The target was a bacterial protein-tyrosine-phosphatase.

Target sequence: MTSPVHPERRITSQHPFKVTFVCLGNICRSPTAEGVFQHLVNERGLQAYFMIDSAGTSAYHIGEPANSRSREVAEDHGIRLLSKASRFERRDLEEYDLIVAMDRENLVQIRALDHQSSSASKIRLLREFDPVPENGEVPDPYYGGMEGFENVFRIVKRSCEALLDHLEPHVDKSDHDTGSHQQTDSVVARKSG

Starting minibinder sequence: HLSPKEKERRKELKKAEVSAFKIRQVFYKLIAEGILSDPKDIKKAEEIMATLKEAGKIIRKLM

Backbone model:
Amino acid sequence: MTSPVHPERRITSQHPFKVTFVCLGNICRSPTAEGVFQHLVNERGLQAYFMIDSAGTSAYHIGEPANSRSREVAEDHGIRLLSKASRFERRDLEEYDLIVAMDRENLVQIRALDHQSSSASKIRLLREFDPVPENGEVPDPYYGGMEGFENVFRIVKRSCEALLDHLEPHVDKSDHDTGSHQQTDSVVARKSG
Amino acid sequence: HLSPKEKERRKELKKAEVSAFKIRQVFYKLIAEGILSDPKDIKKAEEIMATLKEAGKIIRKLM
Repeated sequence: MTSPVHPERRITSQHPFKVTFVCLGNICRSPTAEGVFQHLVNERGLQAYFMIDSAGTSAYHIGEPANSRSREVAEDHGIRLLSKASRFERRDLEEYDLIVAMDRENLVQIRALDHQSSSASKIRLLREFDPVPENGEVPDPYYGGMEGFENVFRIVKRSCEALLDHLEPHVDKSDHDTGSHQQTDSVVARKSG
Repeated sequence: HLSPKEKERRKELKKAEVSAFKIRQVFYKLIAEGILSDPKDIKKAEEIMATLKEAGKIIRKLM
């Protein structure tokens, strides 16, 4: 059972929703998720409402572009992966509205930085949103050859589509922050009747 | 405890981070709509967006 994502505030162009995808090295899985999510946001015309990044729990690959096989698979689907690897840091716990881990080891490493457990609700596994979750993890494609990279792409795309479906209703497309009614009747009209 | 100088620096850094983000999103829109269509211009825009993302990461570390 997947808990829905409920942003604490309306998503506006002045206060975009900040999401980062996190894996170990930030060269395969999380760059794919970043690129796919950006692509989906662009297809829906939501570019002004989302800040989308990725990072790794390790420093080993800092500065490297996405893995060439991950880039190849994404490019076959019209998606360019332009990330450079960076490390997920404690400061990121406060900067992002949502932190999306690819597997449980990533999740453990992110939570280890959250000494006050104040960010628990914003740290999630990507496949919590996957309608076909299996074991709930995005597998590491390193040993699976090209088919493994294609499988990762498919899982990521499916999961990111569901994630964006959860987030989009919270977007205020009025092109202005109406201030006193950022939380309109539509937000409150999650009707009990 | 933040000094007045530290508070002002954080405000400037936050504005810069937001600006870098907005420029990136404008480029995405221009490419997606075909307004920016010359392959050389698209390649340059993508390099600029990647650099702005990196700048944003550096700025956040300084806050």

All structures and changes in binding described here were computed, not measured.

The first mutant, F21I/R60E, underperformed the starting design in silico. Binder F21 had rested against target P16, F50 and M51, while binder R60 had formed salt bridges with target D53 and D92 and a hydrogen bond with Y96. The mutant could not be placed reliably. A glutamate among those acids would probably be repelled, though losing the aromatic ring may also have mattered.

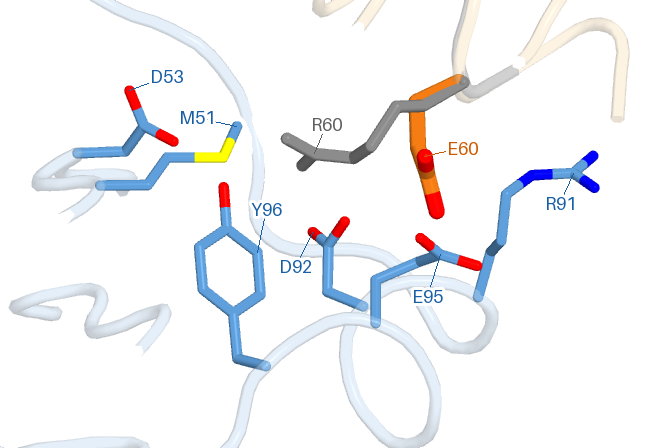
R60E laid onto the starting pose, with the old side chain gray, the new one orange and target residues, including D53, D92 and Y96, blue. Only one of the repeated predictions is pictured each time, with dashes for its possible hydrogen bonds; a bond that most other predictions lack is treated as absent in the text.

Predicted binding was much weaker for R24H/E46I/R60L, which also lacked a dependable pose. Both binder arginines had paired with target D53, and binder E46 with target R80. Each mutation removed a complementary charge, a plausible reason for the loss, but their shares could not be separated.

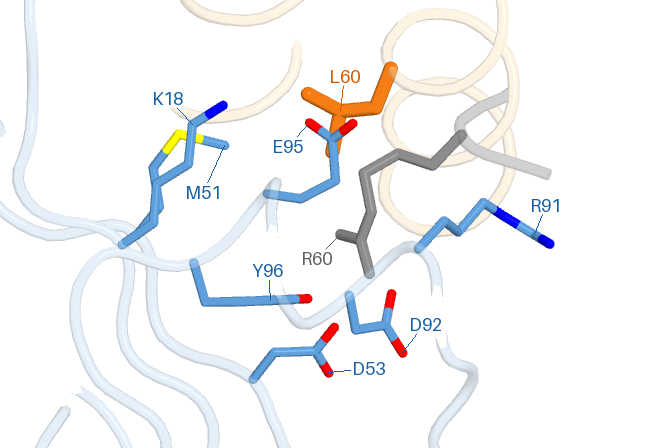
R60L among target D53, R91, D92, E95 and Y96.

E46I alone was expected to reduce affinity relative to the start. The glutamate, on the binder's second helix, had lain against target R80 and L82 and paired with the arginine's charge. No trustworthy complex emerged with isoleucine, suggesting that a hydrophobic side chain could not stand in for the salt bridge.

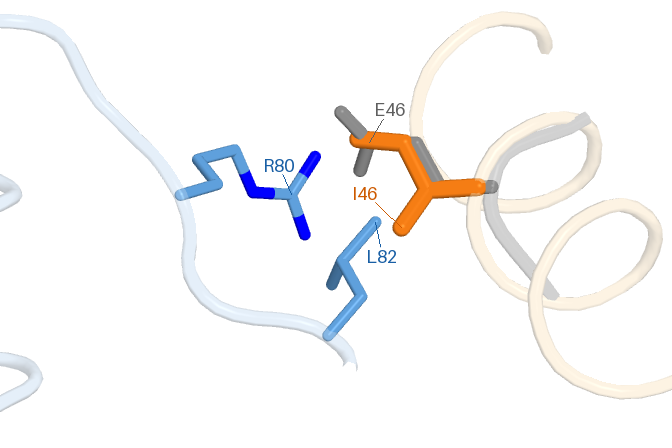
E46I laid onto the starting pose, beside target R80 and L82.

K14R/K57H/M63W underperformed the start in silico. Binder K14 had paired with target E95, binder K57 had hydrogen-bonded to target S86 and the K84 backbone, and the backbone of binder M63 had bonded to target R91. Histidine may have lacked the lysine's reach, or tryptophan may have been too bulky, but the pose was too uncertain to tell.

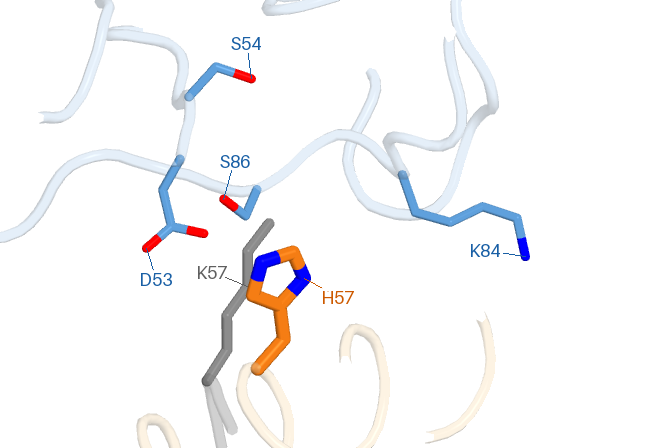
K57H near target D53, S54, K84 and S86.

For F21V/E54K/K61N, predicted binding was far weaker than at the start. Valine offered much less surface to the target patch around M51, asparagine gave up the salt bridge to target E89, and the new lysine put a positive charge where binder E54 had grazed target K84. Without a reliable model of the complex, any of these could have been responsible.

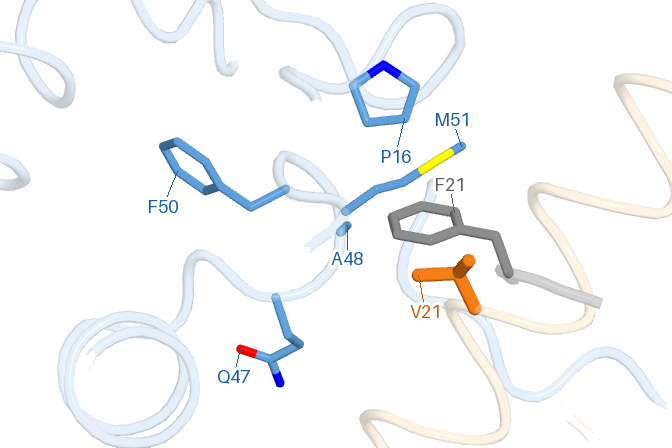
F21V beside target P16, F50 and M51.

K22G/Y28M/R60E was expected to reduce affinity sharply. Binder K22 had only brushed target S13 and Q14, but glycine tends to destabilize a helix. Binder Y28 had covered target Q38, N42 and Q47, and R60E again reversed a charge facing acidic residues. No convincing pose was found, and the starting design remained the running best.

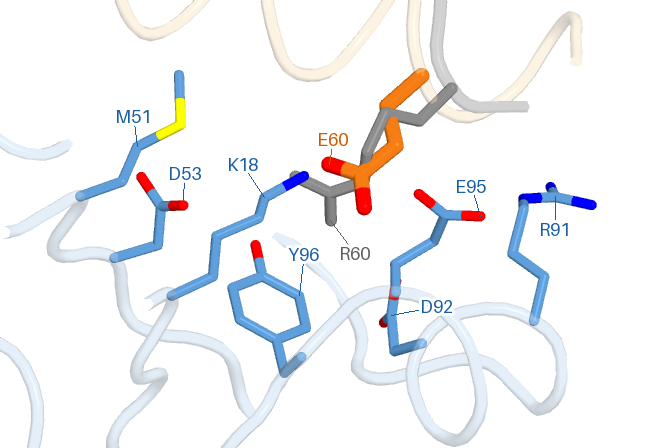
R60E with target D53, D92, E95 and Y96.

Y28N/K53M outperformed the start by a wide margin in silico. On the second helix, binder K53 had formed a salt bridge with target E34; methionine instead settled against target L82 and S83, and binder M49 joined it on L82. On the first helix, the smaller N28 kept only the tyrosine's contact with target N42. A small hydrophobic cluster may have been worth more than an ion pair, which must compete with water. Both mutations were carried forward in the new running best.

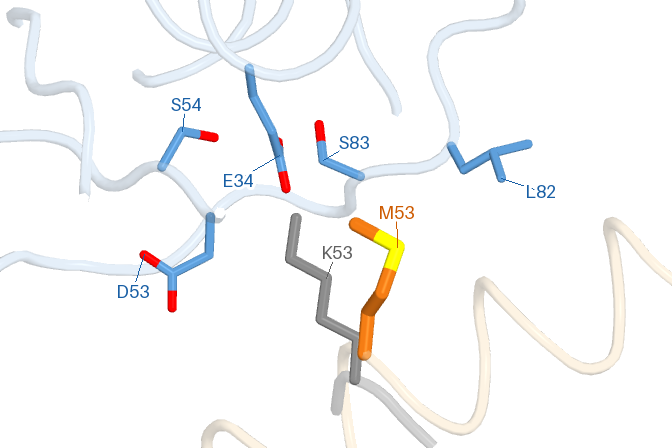
K53M with target E34, D53, L82 and S83.

Adding E46S weakened predicted binding. Serine scarcely reached target R80 and L82, losing both the glutamate's packing and its salt bridge. Taken with E46I, this suggested that the position needed length and a negative charge.

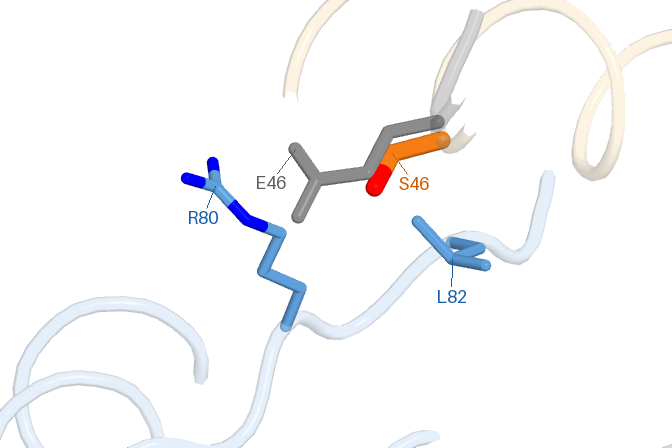
E46S beside target R80 and L82.

The reversion M53K greatly underperformed the running best in silico. Lysine regained target E34 and hydrogen-bonded to the target I52 backbone, and binder E47 paired with target R80. However, binder positions 49 and 53 no longer lay against target L82. This single mutation showed the value of M53, whose nonpolar packing apparently outweighed the added polar contacts.

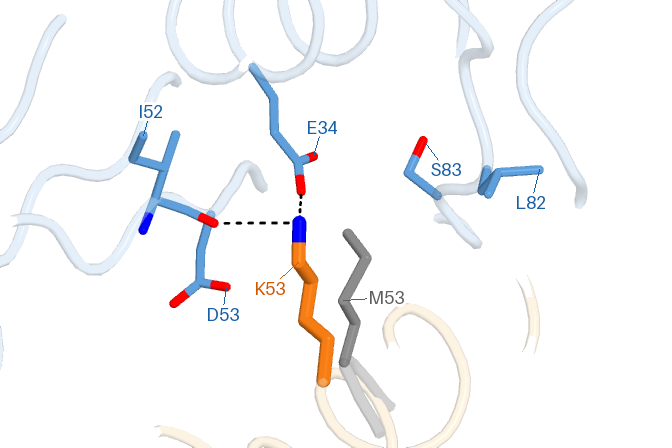
M53K with target E34, I52, L82 and S83.

E17R, on the first helix, was expected to enhance affinity. The glutamate had paired with target K18 and touched M51, but sat close to the like charge of target E95. Arginine formed a salt bridge with target D53 and a hydrogen bond with Y96, probably a better match for this acidic area. Binder R24 and Q25 also gained hydrogen bonds, and binder K14 no longer sat near the positive target K18. E17R was kept in the running best.

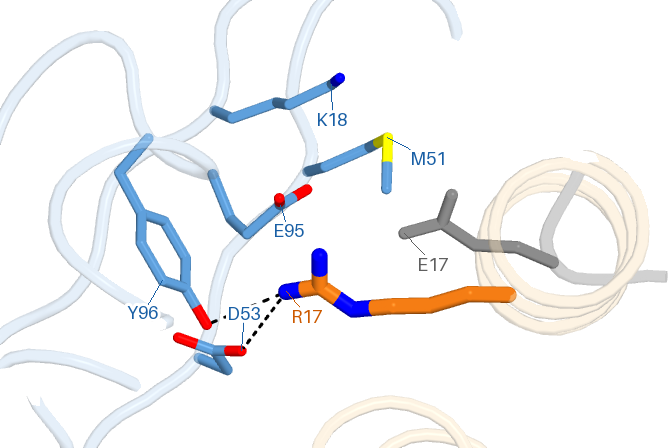
E17R among target K18, M51, D53, E95 and Y96.

Predicted binding of Q25H/M53K/K61E was weaker than that of the updated running best. Binder Q25 had hydrogen-bonded to target Q38 and the Q47 and F50 backbones; in a shifted pose, histidine met target S13, P16 and A48 instead. Binder K53 traded target L82 and S83 for E34 and nearby contacts, and binder R17 lost its bonds to target D53 and Y96. Binder position 61 was peripheral before and after.

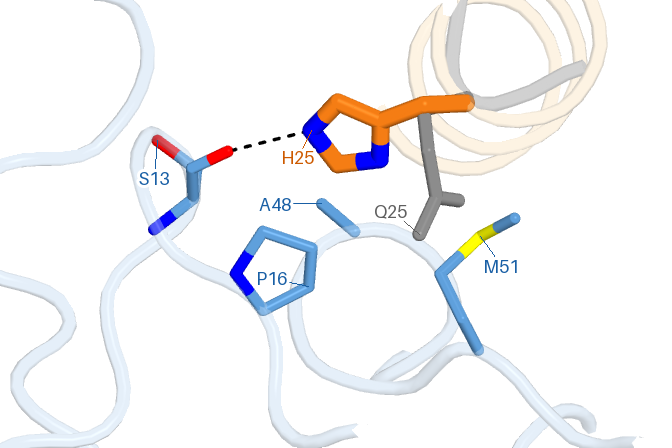
Q25H near target S13, P16 and A48, with the old binder laid onto the new pose.

M53K/K61E, without the histidine, was expected to reduce affinity substantially. The pose again moved, binder K53 returned to target E34, and binder R17 lost the same partners, while E61 made no lasting contact. The result resembled that of M53K alone, so the effect of K61E stayed unclear. The milder loss in the previous mutant hinted that H25 partly compensated in the shifted arrangement.

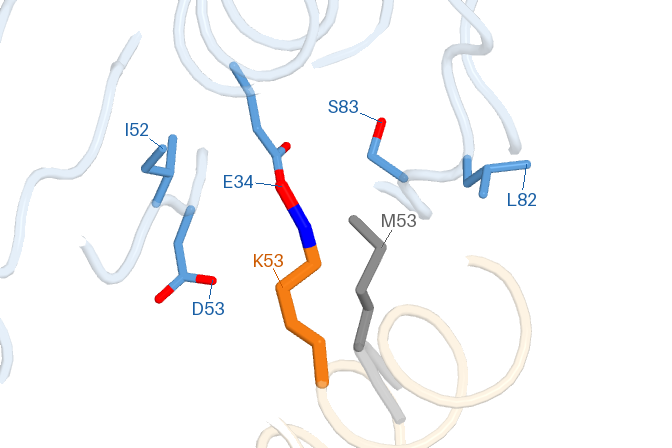
M53K near target E34, D53, L82 and S83.

Q25H/N28E/K61E underperformed heavily in silico, even with M53 in place. Binder H25 still leaned on target Q47 but lacked the glutamine's hydrogen bonds. Binder E28 only skimmed target Q38 and N42, where asparagine had fitted closely, and E61 found no stable partner. Loosening this polar patch was a likely cause, although no mutation could be singled out.

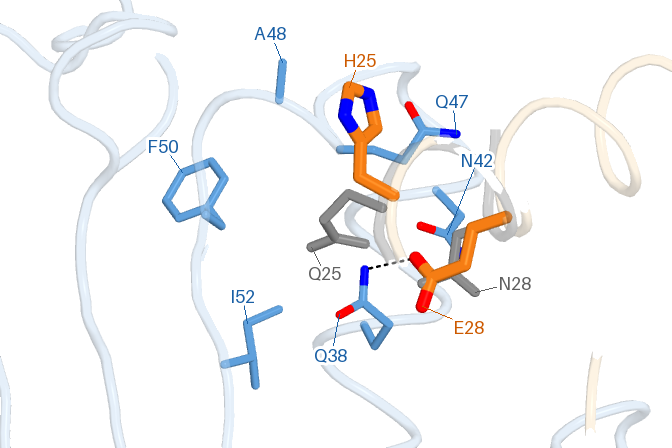
Q25H and N28E with target Q38, N42, Q47 and F50.

With M53T/K61I, predicted binding was much weaker than for the running best. Neither new side chain held a contact with the target. Threonine, a poorer helix former, was probably too short to reach target L82 and S83, whereas binder K61 had little contact to lose. Elsewhere, binder E54 left target K84, and binder R60 lost its bonds to target D53 and Y96.

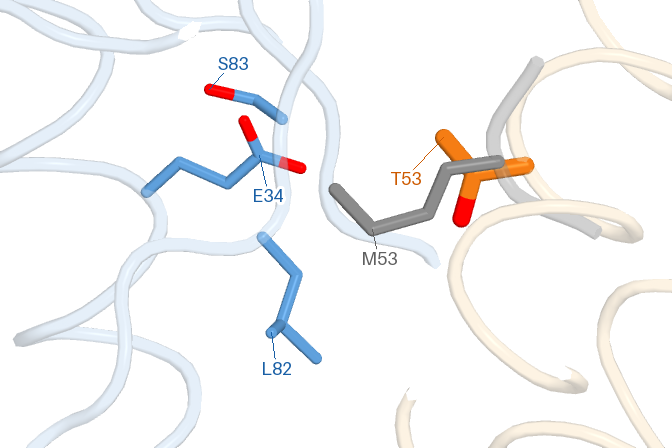
M53T with target E34, L82 and S83.

V18D/K22M/R24Q, all on the first helix, outperformed the running best in silico. Binder D18 preserved the valine's contact with target M51 and added a salt bridge to target K18, once the partner of binder E17. Binder K22 had hardly touched target S13, and M22 made no persistent contact. Nor did Q24, which gave up the arginine's hydrogen bond to the target I52 backbone, and binder Q25 lost its bond to the target Q47 backbone. The new charge pair was the most visible explanation, but it was not tested alone. All three mutations were retained.

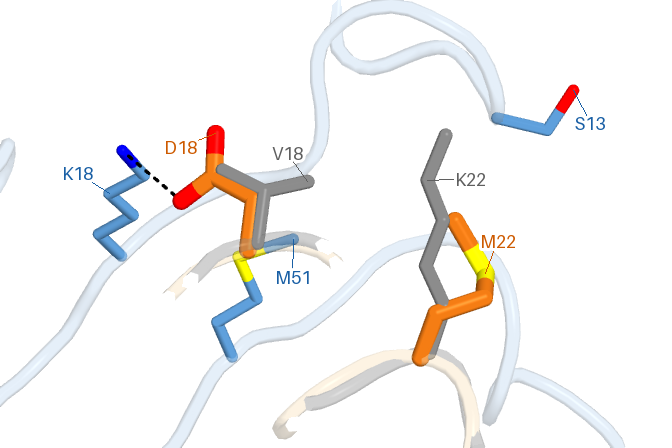
V18D and K22M with target S13, K18 and M51.

The best design overall carried E17R/V18D/K22M/R24Q/Y28N/K53M. Its interface was modelled with confidence, and its predicted binding was far stronger than that of the start.

Final sequence: HLSPKEKERRKELKKARDSAFMIQQVFNKLIAEGILSDPKDIKKAEEIMATLMEAGKIIRKLM

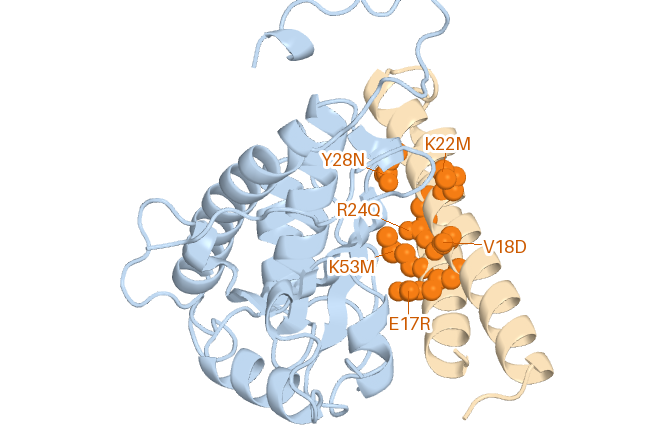
The final complex, with the target pale blue, the binder pale orange and the side chains that differ from the start as orange spheres.

The predictions favored a binder that combined a small hydrophobic anchor with locally matched charges. On the second helix, that meant methionine at 53, alongside M49, against target L82, and glutamate at 46 for target R80. On the first helix, it meant arginine at 17, reaching target D53 and Y96. Single mutations supported the choices at 17, 46 and 53.

Less direct evidence, from combined mutations and modelled contacts, favored binder R60 facing target D53 and D92, basic residues at 10 and 14 near target E95, and an acid at 18 for target K18. It also favored an aromatic ring at binder 21 over target M51, neutral amides at 25 and 28 beside target Q38, N42 and Q47, and a long hydrogen-bond donor at 57 for the target K84 backbone. The changes the predictions disfavored were lysine or threonine at binder 53, removal of the charge at 46 and, in every combination tried, replacement of F21 or R60. Every mutant that replaced binder K61 also underperformed in silico, but always alongside other mutations, so its role remained open.